Interviewer: The target is a UspA domain protein from Halalkalicoccus, and the binder is a nanobody, numbered sequentially along its chain.

Target sequence: MQILVPIDGSGSSFDALRFGVEFARGFDADLAVVHFAAERTEATDDLFERARGEIRDGGLEADPELIETDVVTESGAARKVGERIVSLARERGYDHVVMGRATSGRLERFVVGSASEAVVEESDLPVTLIP

Starting nanobody: QVQLQESGGGLVQAGGSLRLSCAASGNTRGLGAMGWYRQAPGKEREFVAGIVVDATAYADSVKGRFTISRDNAKNTVYLQMNSLKPEDTAVYYCAAEDTDTNAEYWGQGTQVTVSS

A model of the two together, with the target as the first chain:
């Protein structure tokens, strides 16, 4: 069983990561943590170090993976990231997606948007949304 | 507490450029979102640009002319403003959010005036 947790730096994505770690432990499942960006930057490295900390604190080992994509630079990027999450899950045969629900911060909502809405609409596999 | 310190505002002719800077100080761990808003006279404050990690977004009115960037080592966000128009005249506010608590922090604002 493989569980996919997309992260984007939002508080809800890290709540989802913490839940995903416990979920993977409970089912003795593999954990895949991904981030979508046009290129790897210092901000990406900081994000991944934070994610590794949460995973280790939860008693697992996994390395976050960067999925490079230009959709993050386009209009409606959050929705397109959601569509990319679904296609990635089909391509790699993930069994379950655990992700943050739409962001709660006002400024944060302007930037990272509603990737979870696209995933719920288009996914044909189980999705757990963490508020 | 977090303090936001803005700089780079001023008077510029239409078609010109300005670069705003906003340095965050204090307890900056957890500041996941940073960005810029503006308020023109007689108007409501509006979103201009924001950045979360490596993701950016812009208001439609500035897209293609303004660029937001962030230097995490300096806890500083920048707004490069090109091809400025008189309607860009406003007080520009730096904003930051803590990703865990959703606490909002604001700068005092810096005046940008674009003359025709």
């Amino acid at each position: 069983m493989q569980i996919l947790v997309p992260i984007d730096g939002s508080g809800s994505s890290f709540d989802a990561l913490r839940f995903g770690v416990e979920f993977a432990r409970g089912f003795d499942a593999d954990l895949a943590v991904v981030h979508f960006a046009a290129e790897r930057t210092e901000a990406t490295d900081d994000l991944f170090e934070r994610a590794r900390g949460e995973i280790r604190d939860g008693g697992l080992e996994a390395d976050p993976e960067l999925i490079e994509t230009d959709v993050v630079t386009e209009s409606g990027a959050a929705r397109k990231v959601g569509e990319r999450i679904v296609s990635l899950a089909r391509e790699r045969g993930y069994d379950h997606v655990v992700m943050g629900r739409a962001t709660s911060g006002r400024l944060e909502r302007f930037v990272v948007g509603s990737a979870s809405e696209a995933v719920v609409e288009e996914s044909d596999l189980p999705v757990t949304l963490i508020p | 507490q977090v303090q936001l310190q803005e700089s780079g505002g001023g008077l510029v002719q239409a078609g010109g450029s300005l670069r705003l800077s906003c340095a965050a100080s204090g307890n900056t761990r957890g500041l996941g979102a940073m960005g810029w808003y503006r308020q023109a006279p007689g108007k409501e404050r509006e979103f201009v640009a924001g950045i979360v990690v490596d993701a950016t977004a812009y208001a439609d009115s500035v897209k293609g002319r303004f660029t937001i960037s962030r230097d995490n080592a300096k806890n500083t966000v920048y707004l490069q403003m090109n091809s400025l128009k008189p309607e860009d005249t406003a007080v520009y506010y730096c904003a930051a959010e803590d990703t865990d608590t959703n606490a909002e922090y604001w700068g005092q604002g810096t005046q940008v005036t674009v003359s025709s």

How does this design sit?

Designer: The structures and binding effects discussed here are all inferred by computation, not observed. The nanobody gathers around a helical stretch of the target, Arg106 to Val111. Binder Ala33, Tyr37 and Phe47 cover target Leu107, with the aromatic rings also meeting Phe110, while binder Val52 and Ala57 lie against Val111. In CDR3, Glu97 hydrogen-bonds to the backbone of target Arg106, Leu107 and Glu108. Further out, binder Asp54 hydrogen-bonds to target His35 and Thr44, and binder Asp100 forms a salt bridge with target Arg50.

Interviewer: What does T56F do in CDR2?

Designer: Predicted binding is essentially unchanged. Binder Thr56 only grazes target Val111, so there is little to lose. The phenylalanine mutant has no reliable pose, leaving the ring's contacts unknown, and the starting design remains the current lead.

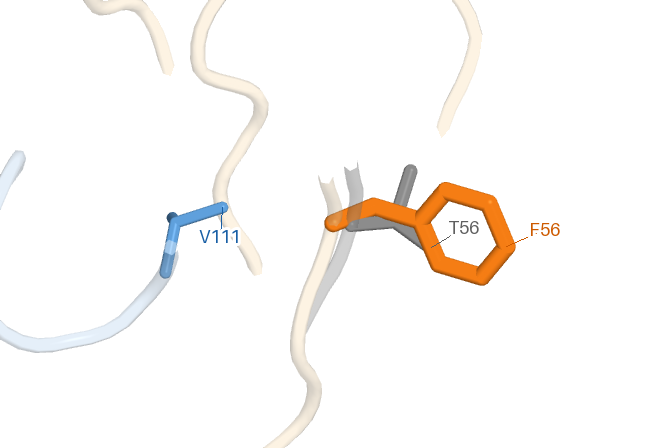
T56F laid onto the earlier pose near target Val111, with the old side chain gray, the new one orange and target residues blue. Here and below, any dashes link polar atoms that lie close in one sampled model; the text counts only contacts that most of the models share.

Interviewer: And V52P together with T56Y?

Designer: That mutant ranks lower. Binder Val52 rests against target Glu108, Val111 and Val112, while Thr56 is peripheral, and the mutant cannot be placed with confidence. Proline might distort CDR2, but its effect cannot be separated from the tyrosine's.

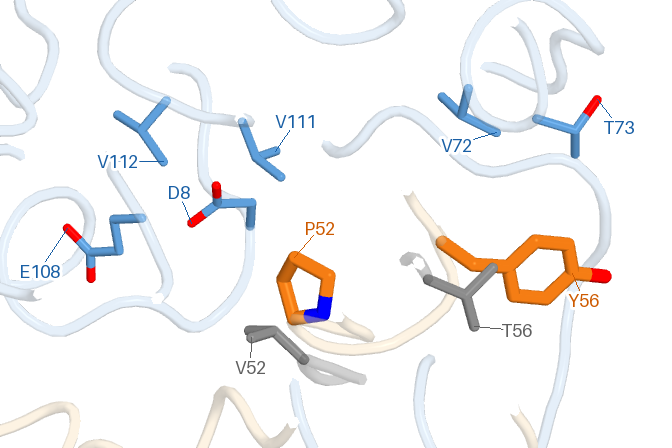
V52P and T56Y, with target residues including Glu108, Val111 and Val112.

Interviewer: What about A57S, in the same loop?

Designer: The predicted effect is strongly positive. Binder Ala57 simply touches target Val111. Serine keeps that contact and adds a hydrogen bond to the backbone of target Phe110, so a hydroxyl seems to satisfy a polar group while adding little bulk. Elsewhere, binder Val52 reaches target Gly9, and binder Asn72 and Thr99 gain hydrogen bonds to target Asp46 and Arg50, respectively, although Asp54 packs less against His35. This becomes the current lead.

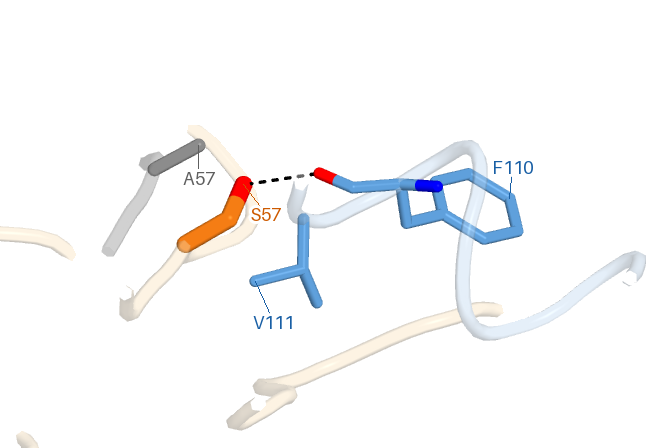
A57S beside target Phe110 and Val111.

Interviewer: How does D54N compare with that lead?

Designer: Computed binding goes down sharply. Binder Asp54 hydrogen-bonds to His35, on a target strand, and the asparagine mutant has no dependable pose. The side chains are similar in shape, which suggests that the negative charge, or having both oxygens available as acceptors, matters here.

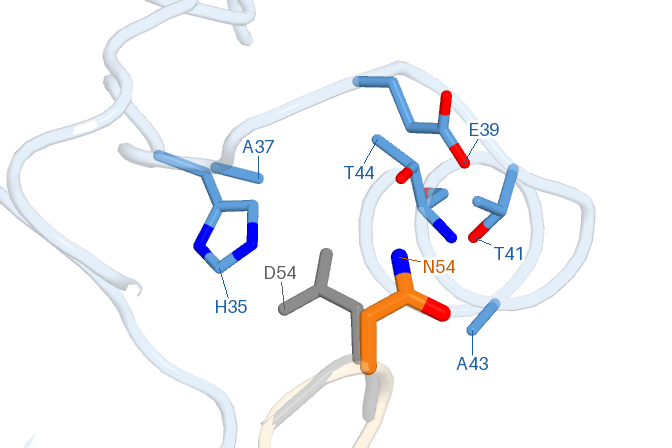
D54N laid onto the earlier pose, with target residues including His35, Ala43 and Thr44.

Interviewer: What happens with S57R?

Designer: It is predicted to diminish binding greatly. Binder Ser57 bonds to the target's Phe110 backbone and sits against Val111, whereas arginine yields no trustworthy placement. A long, charged side chain probably cannot fit where the small hydroxyl does.

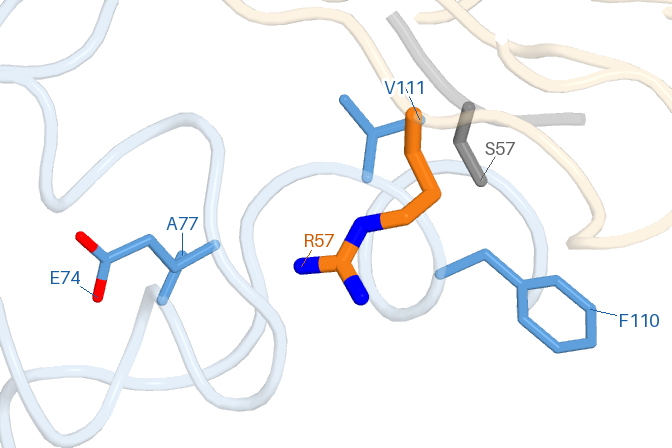
S57R with target Glu74, Ala77, Phe110 and Val111.

Interviewer: And I51L combined with S57H?

Designer: The pair ranks far lower. Binder Ile51 only brushes target Val111, but replacing Ser57 removes the hydroxyl that bonds to Phe110. No convincing pose emerges. Crowding by histidine would fit the arginine result, though the leucine may contribute too.

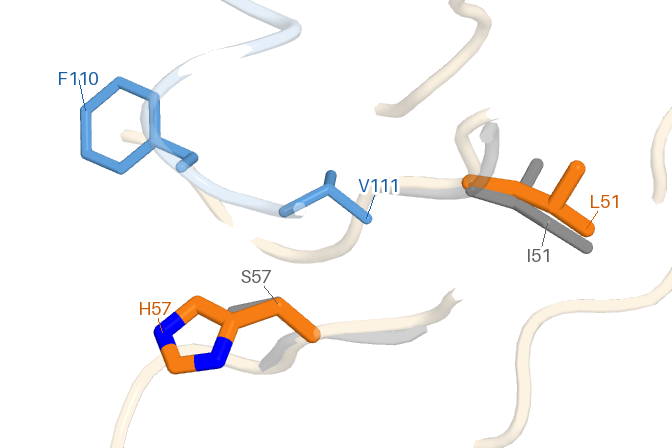
I51L and S57H laid onto the earlier pose near target Phe110 and Val111.

Interviewer: In CDR1, what does G30Y do?

Designer: It leaves predicted binding about the same. Binder Gly30 hardly reaches target Arg50, and tyrosine lies against it. Binder Tyr37 also gains a hydrogen bond to the target's Arg106 backbone, but binder Asn102 loses its bond to Ser104, and Ala33 loses contact with Glu108. The gains and losses may cancel, and the mutation is not kept.

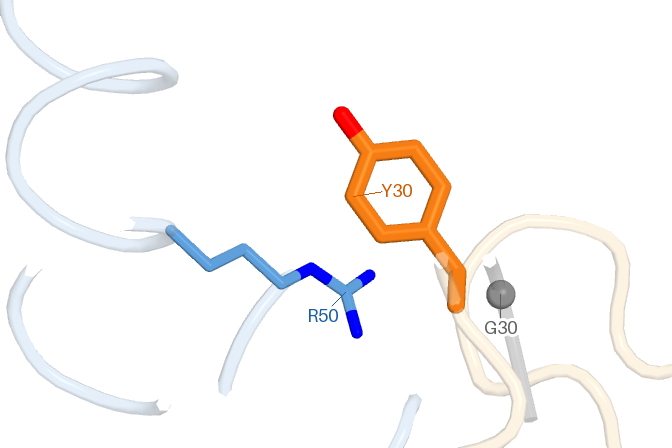
G30Y beside target Arg50.

Interviewer: How about A96Y, at the base of CDR3?

Designer: Predicted binding is improved. Binder Ala96 is in marginal contact with target Leu107, and tyrosine has no steady target contact, so direct interactions don't explain the result. It may reshape the neighboring loops: binder Leu31 now meets target Arg50, and Thr99 trades its hydrogen bond to Arg50 for packing on target Phe14. Binder Asp100 also loses a salt bridge to target Arg18. The current lead now carries A57S and A96Y.

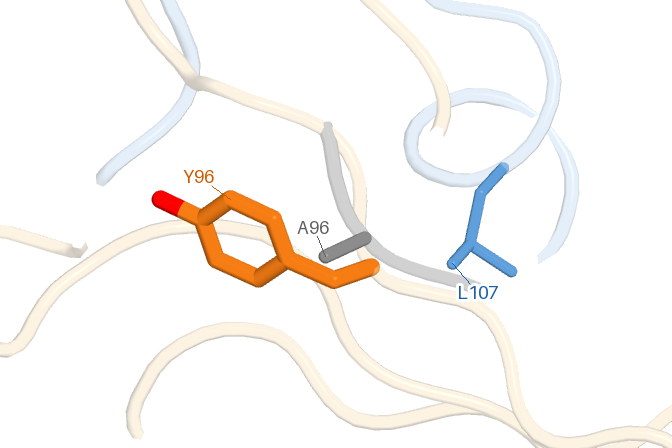
A96Y with target Leu107.

Interviewer: What is the effect of E97W next door?

Designer: The predicted effect is strongly negative. Binder Glu97 hydrogen-bonds to the backbone of target Arg106, Leu107 and Glu108, at the start of a helix. Exposed backbone NH groups in such a place suit a carboxylate, apparently even with Glu108's like charge nearby. Tryptophan cannot accept those bonds, and its mutant has no well-defined pose.

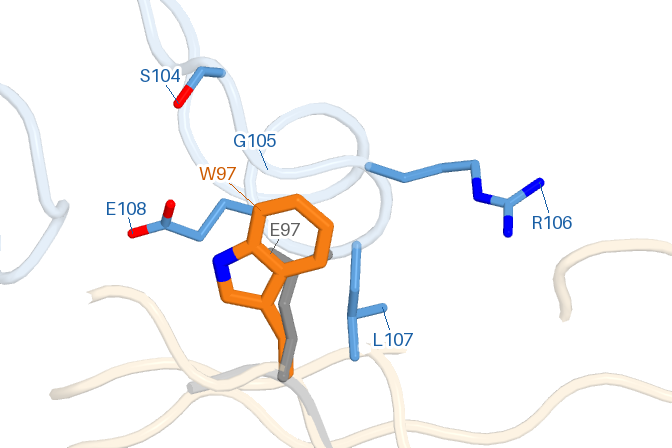
E97W laid onto the earlier pose beside target Ser104 through Glu108.

Interviewer: And D100T?

Designer: Computed binding goes down. Binder Asp100 pairs with target Arg50, while neutral threonine scarcely touches it, and binder Thr99 also loses its contact with target Phe14. The missing salt bridge is the likely cause.

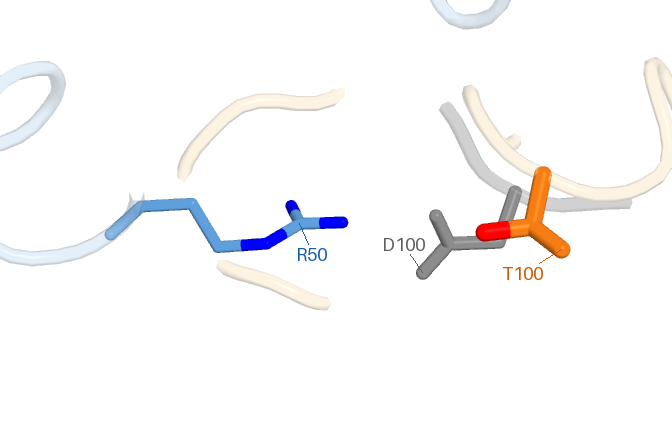
D100T near target Arg50.

Interviewer: What comes of G35R with I51E?

Designer: Predicted binding is greatly reduced. Binder Gly35 and Ile51 lie just within reach of target Leu107 and Val111, respectively, and the mutant's placement is uncertain. Both mutations bring charge toward a hydrophobic patch, and either could also disturb the nanobody's own packing. Their effects can't be told apart.

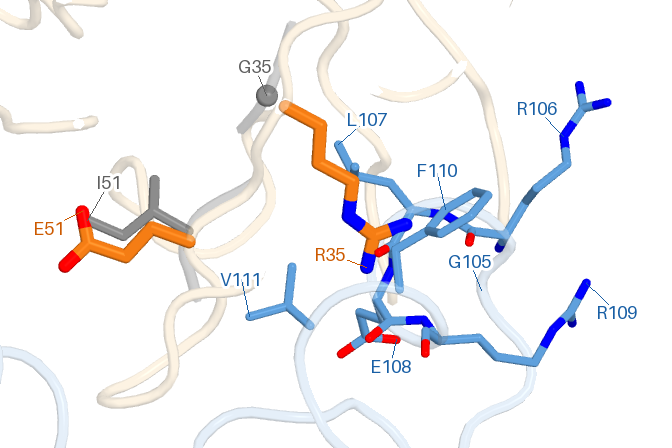
G35R and I51E laid onto the earlier pose along target Gly105 through Val111.

Interviewer: How does E97L fare?

Designer: It ranks far lower. Leucine still lies against target Gly105, Arg106 and Leu107, but the glutamate's backbone hydrogen bonds vanish. The pose shifts: binder Arg29 gains contacts, including a salt bridge to target Asp15, while binder Ala33 leaves Leu107 and Glu108, and Leu31 leaves Arg50. Together with the tryptophan result, this suggests that packing cannot replace those bonds, even when the like-charge pairing is relieved.

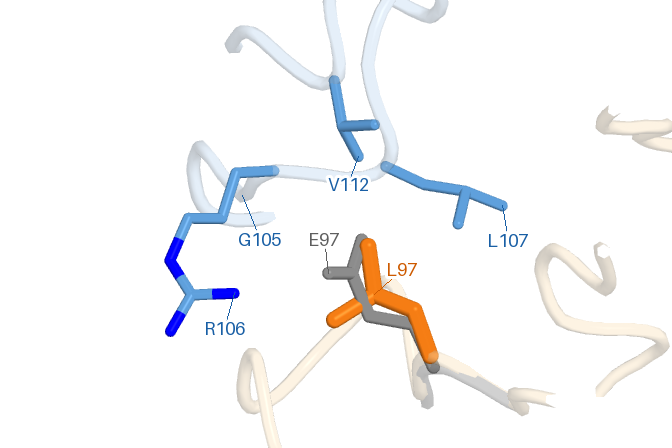
E97L, with the old binder laid onto the new pose, near target Gly105, Arg106, Leu107 and Val112.

Interviewer: What about S57L?

Designer: Computed binding goes down steeply. Leucine might seem a natural neighbor for target Val111, but it lacks serine's hydroxyl for the Phe110 backbone and gives no reliable pose. Since alanine is tolerated without a hydroxyl, size is probably part of the problem.

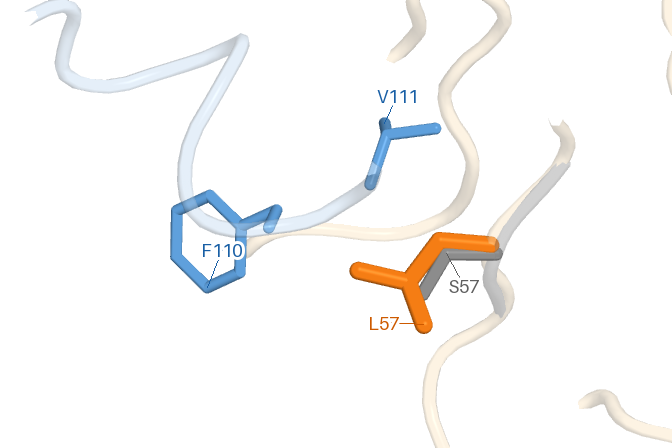
S57L laid onto the earlier pose beside target Phe110 and Val111.

Interviewer: And N102Y in CDR3?

Designer: Predicted binding is effectively unchanged. Binder Asn102 hydrogen-bonds to target Ser104 and touches Gly105. Tyrosine spreads over target Gly11, Ser104 and Gly105 and bonds to the Ser12 backbone instead. The broader contact brings no clear advantage, so the current lead stays.

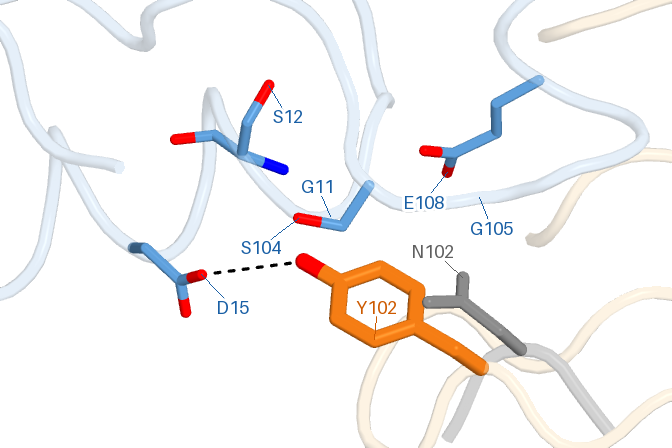
N102Y with target residues including Gly11, Ser12, Ser104 and Gly105.

Interviewer: What do V52L and N102H do together?

Designer: They are predicted to boost binding. Binder Leu52 keeps valine's contacts with target Val111 and Val112, gives up Glu108, and reaches Gly9 and Ser10 in a neighboring loop. Binder His102 stays against target Gly105 but lacks the Ser104 hydrogen bond, and Glu97 loses some packing on Arg106. Leucine's longer reach is a plausible explanation, but neither mutation is tested alone. Both join the current lead.

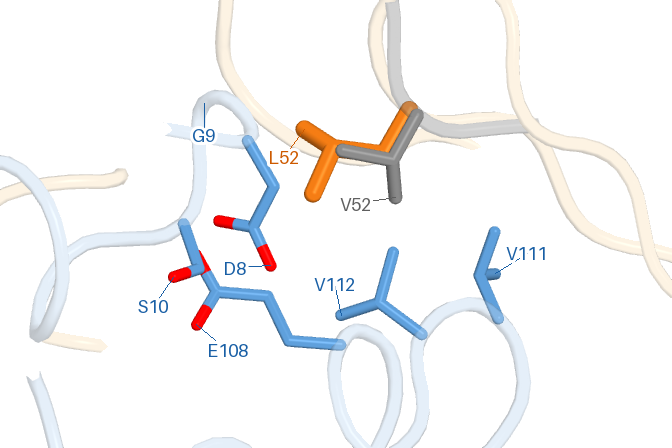
V52L with target residues including Gly9, Ser10, Val111 and Val112.

Interviewer: Then how does A33P with H102N compare?

Designer: This mutant ranks lower. Proline at binder position 33 touches target Leu107 and Glu108, just as alanine does. Asparagine at 102 keeps the Gly105 contact and restores the hydrogen bond to target Ser104. The contacts don't account for the decline, which could come from constraining CDR1, losing histidine, or both.

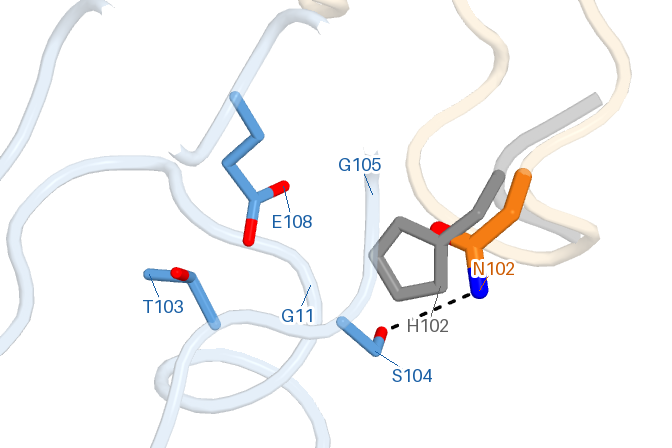
H102N with target residues including Ser104, Gly105 and Glu108.

Interviewer: And T56V paired with D100M?

Designer: The predicted effect is negative. Valine at binder position 56 skims target Val111, as threonine does. Methionine at 100 rests against target Arg18 in place of aspartate's salt bridge to Arg50, and binder Asp54 regains a hydrogen bond to target Thr44. Losing the salt bridge fits the D100T result, though the valine's share is unknown.

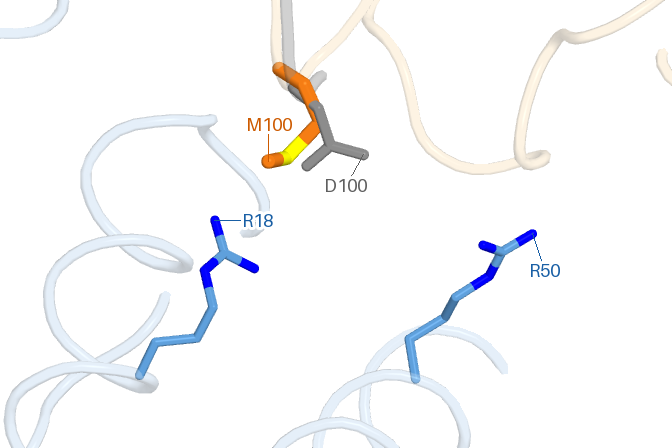
D100M with target Arg18 and Arg50.

Interviewer: What does T99I do?

Designer: Predicted binding is reduced. Isoleucine keeps threonine's contact with target Phe14 and adds Gly11. However, binder Glu97 loses its hydrogen bond to the target's Arg106 backbone, despite gaining a salt bridge with that residue. Binder Asn72 loses its bond to target Asp46, and binder Asp100 approaches the like-charged target Glu54. The larger side chain may nudge CDR3 out of its preferred arrangement.

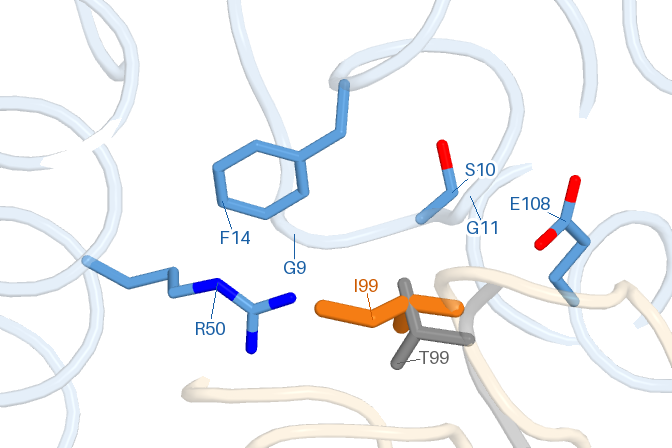
T99I with target residues including Gly11, Phe14 and Arg50.

Interviewer: Which design is best overall?

Designer: The one carrying V52L, A57S, A96Y and N102H. It ranks far higher than the start, and its interface is predicted with confidence.

Final nanobody: QVQLQESGGGLVQAGGSLRLSCAASGNTRGLGAMGWYRQAPGKEREFVAGILVDATSYADSVKGRFTISRDNAKNTVYLQMNSLKPEDTAVYYCAYEDTDTHAEYWGQGTQVTVSS

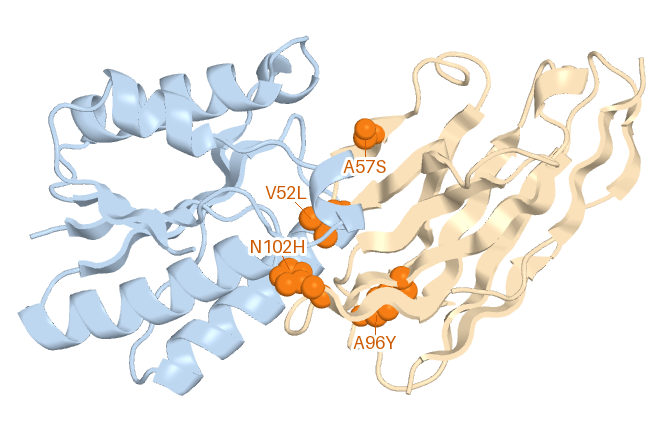
The final complex, with the target pale blue, the binder pale orange and the side chains that differ from the start as orange spheres.

Interviewer: So what does this target want from a binder?

Designer: The predictions favor hydrophobic cover for target Leu107 and Phe110, supplied by binder Tyr37 and Phe47, with Ala33 also on Leu107. Beside it, they favor an aliphatic side chain at 52 against Val111 and Val112, and a small hydroxyl at 57 for the Phe110 backbone. Acidic binder residues appear to hold the key polar contacts: Glu97 at the start of the target helix, Asp54 at His35 and Asp100 at Arg50. Threonine is preferred to isoleucine at 99. Tyr96 seems to help indirectly, while Leu52 and His102 are supported only as a pair.

The predictions argue against bulk at 57, against neutralizing those acids, and against adding charges at 35 and 51 together. Aromatic rings at 30, 56 or 102 show no clear benefit when introduced alone, so well-placed hydrogen bonds and charges appear to matter more here than extra contact area.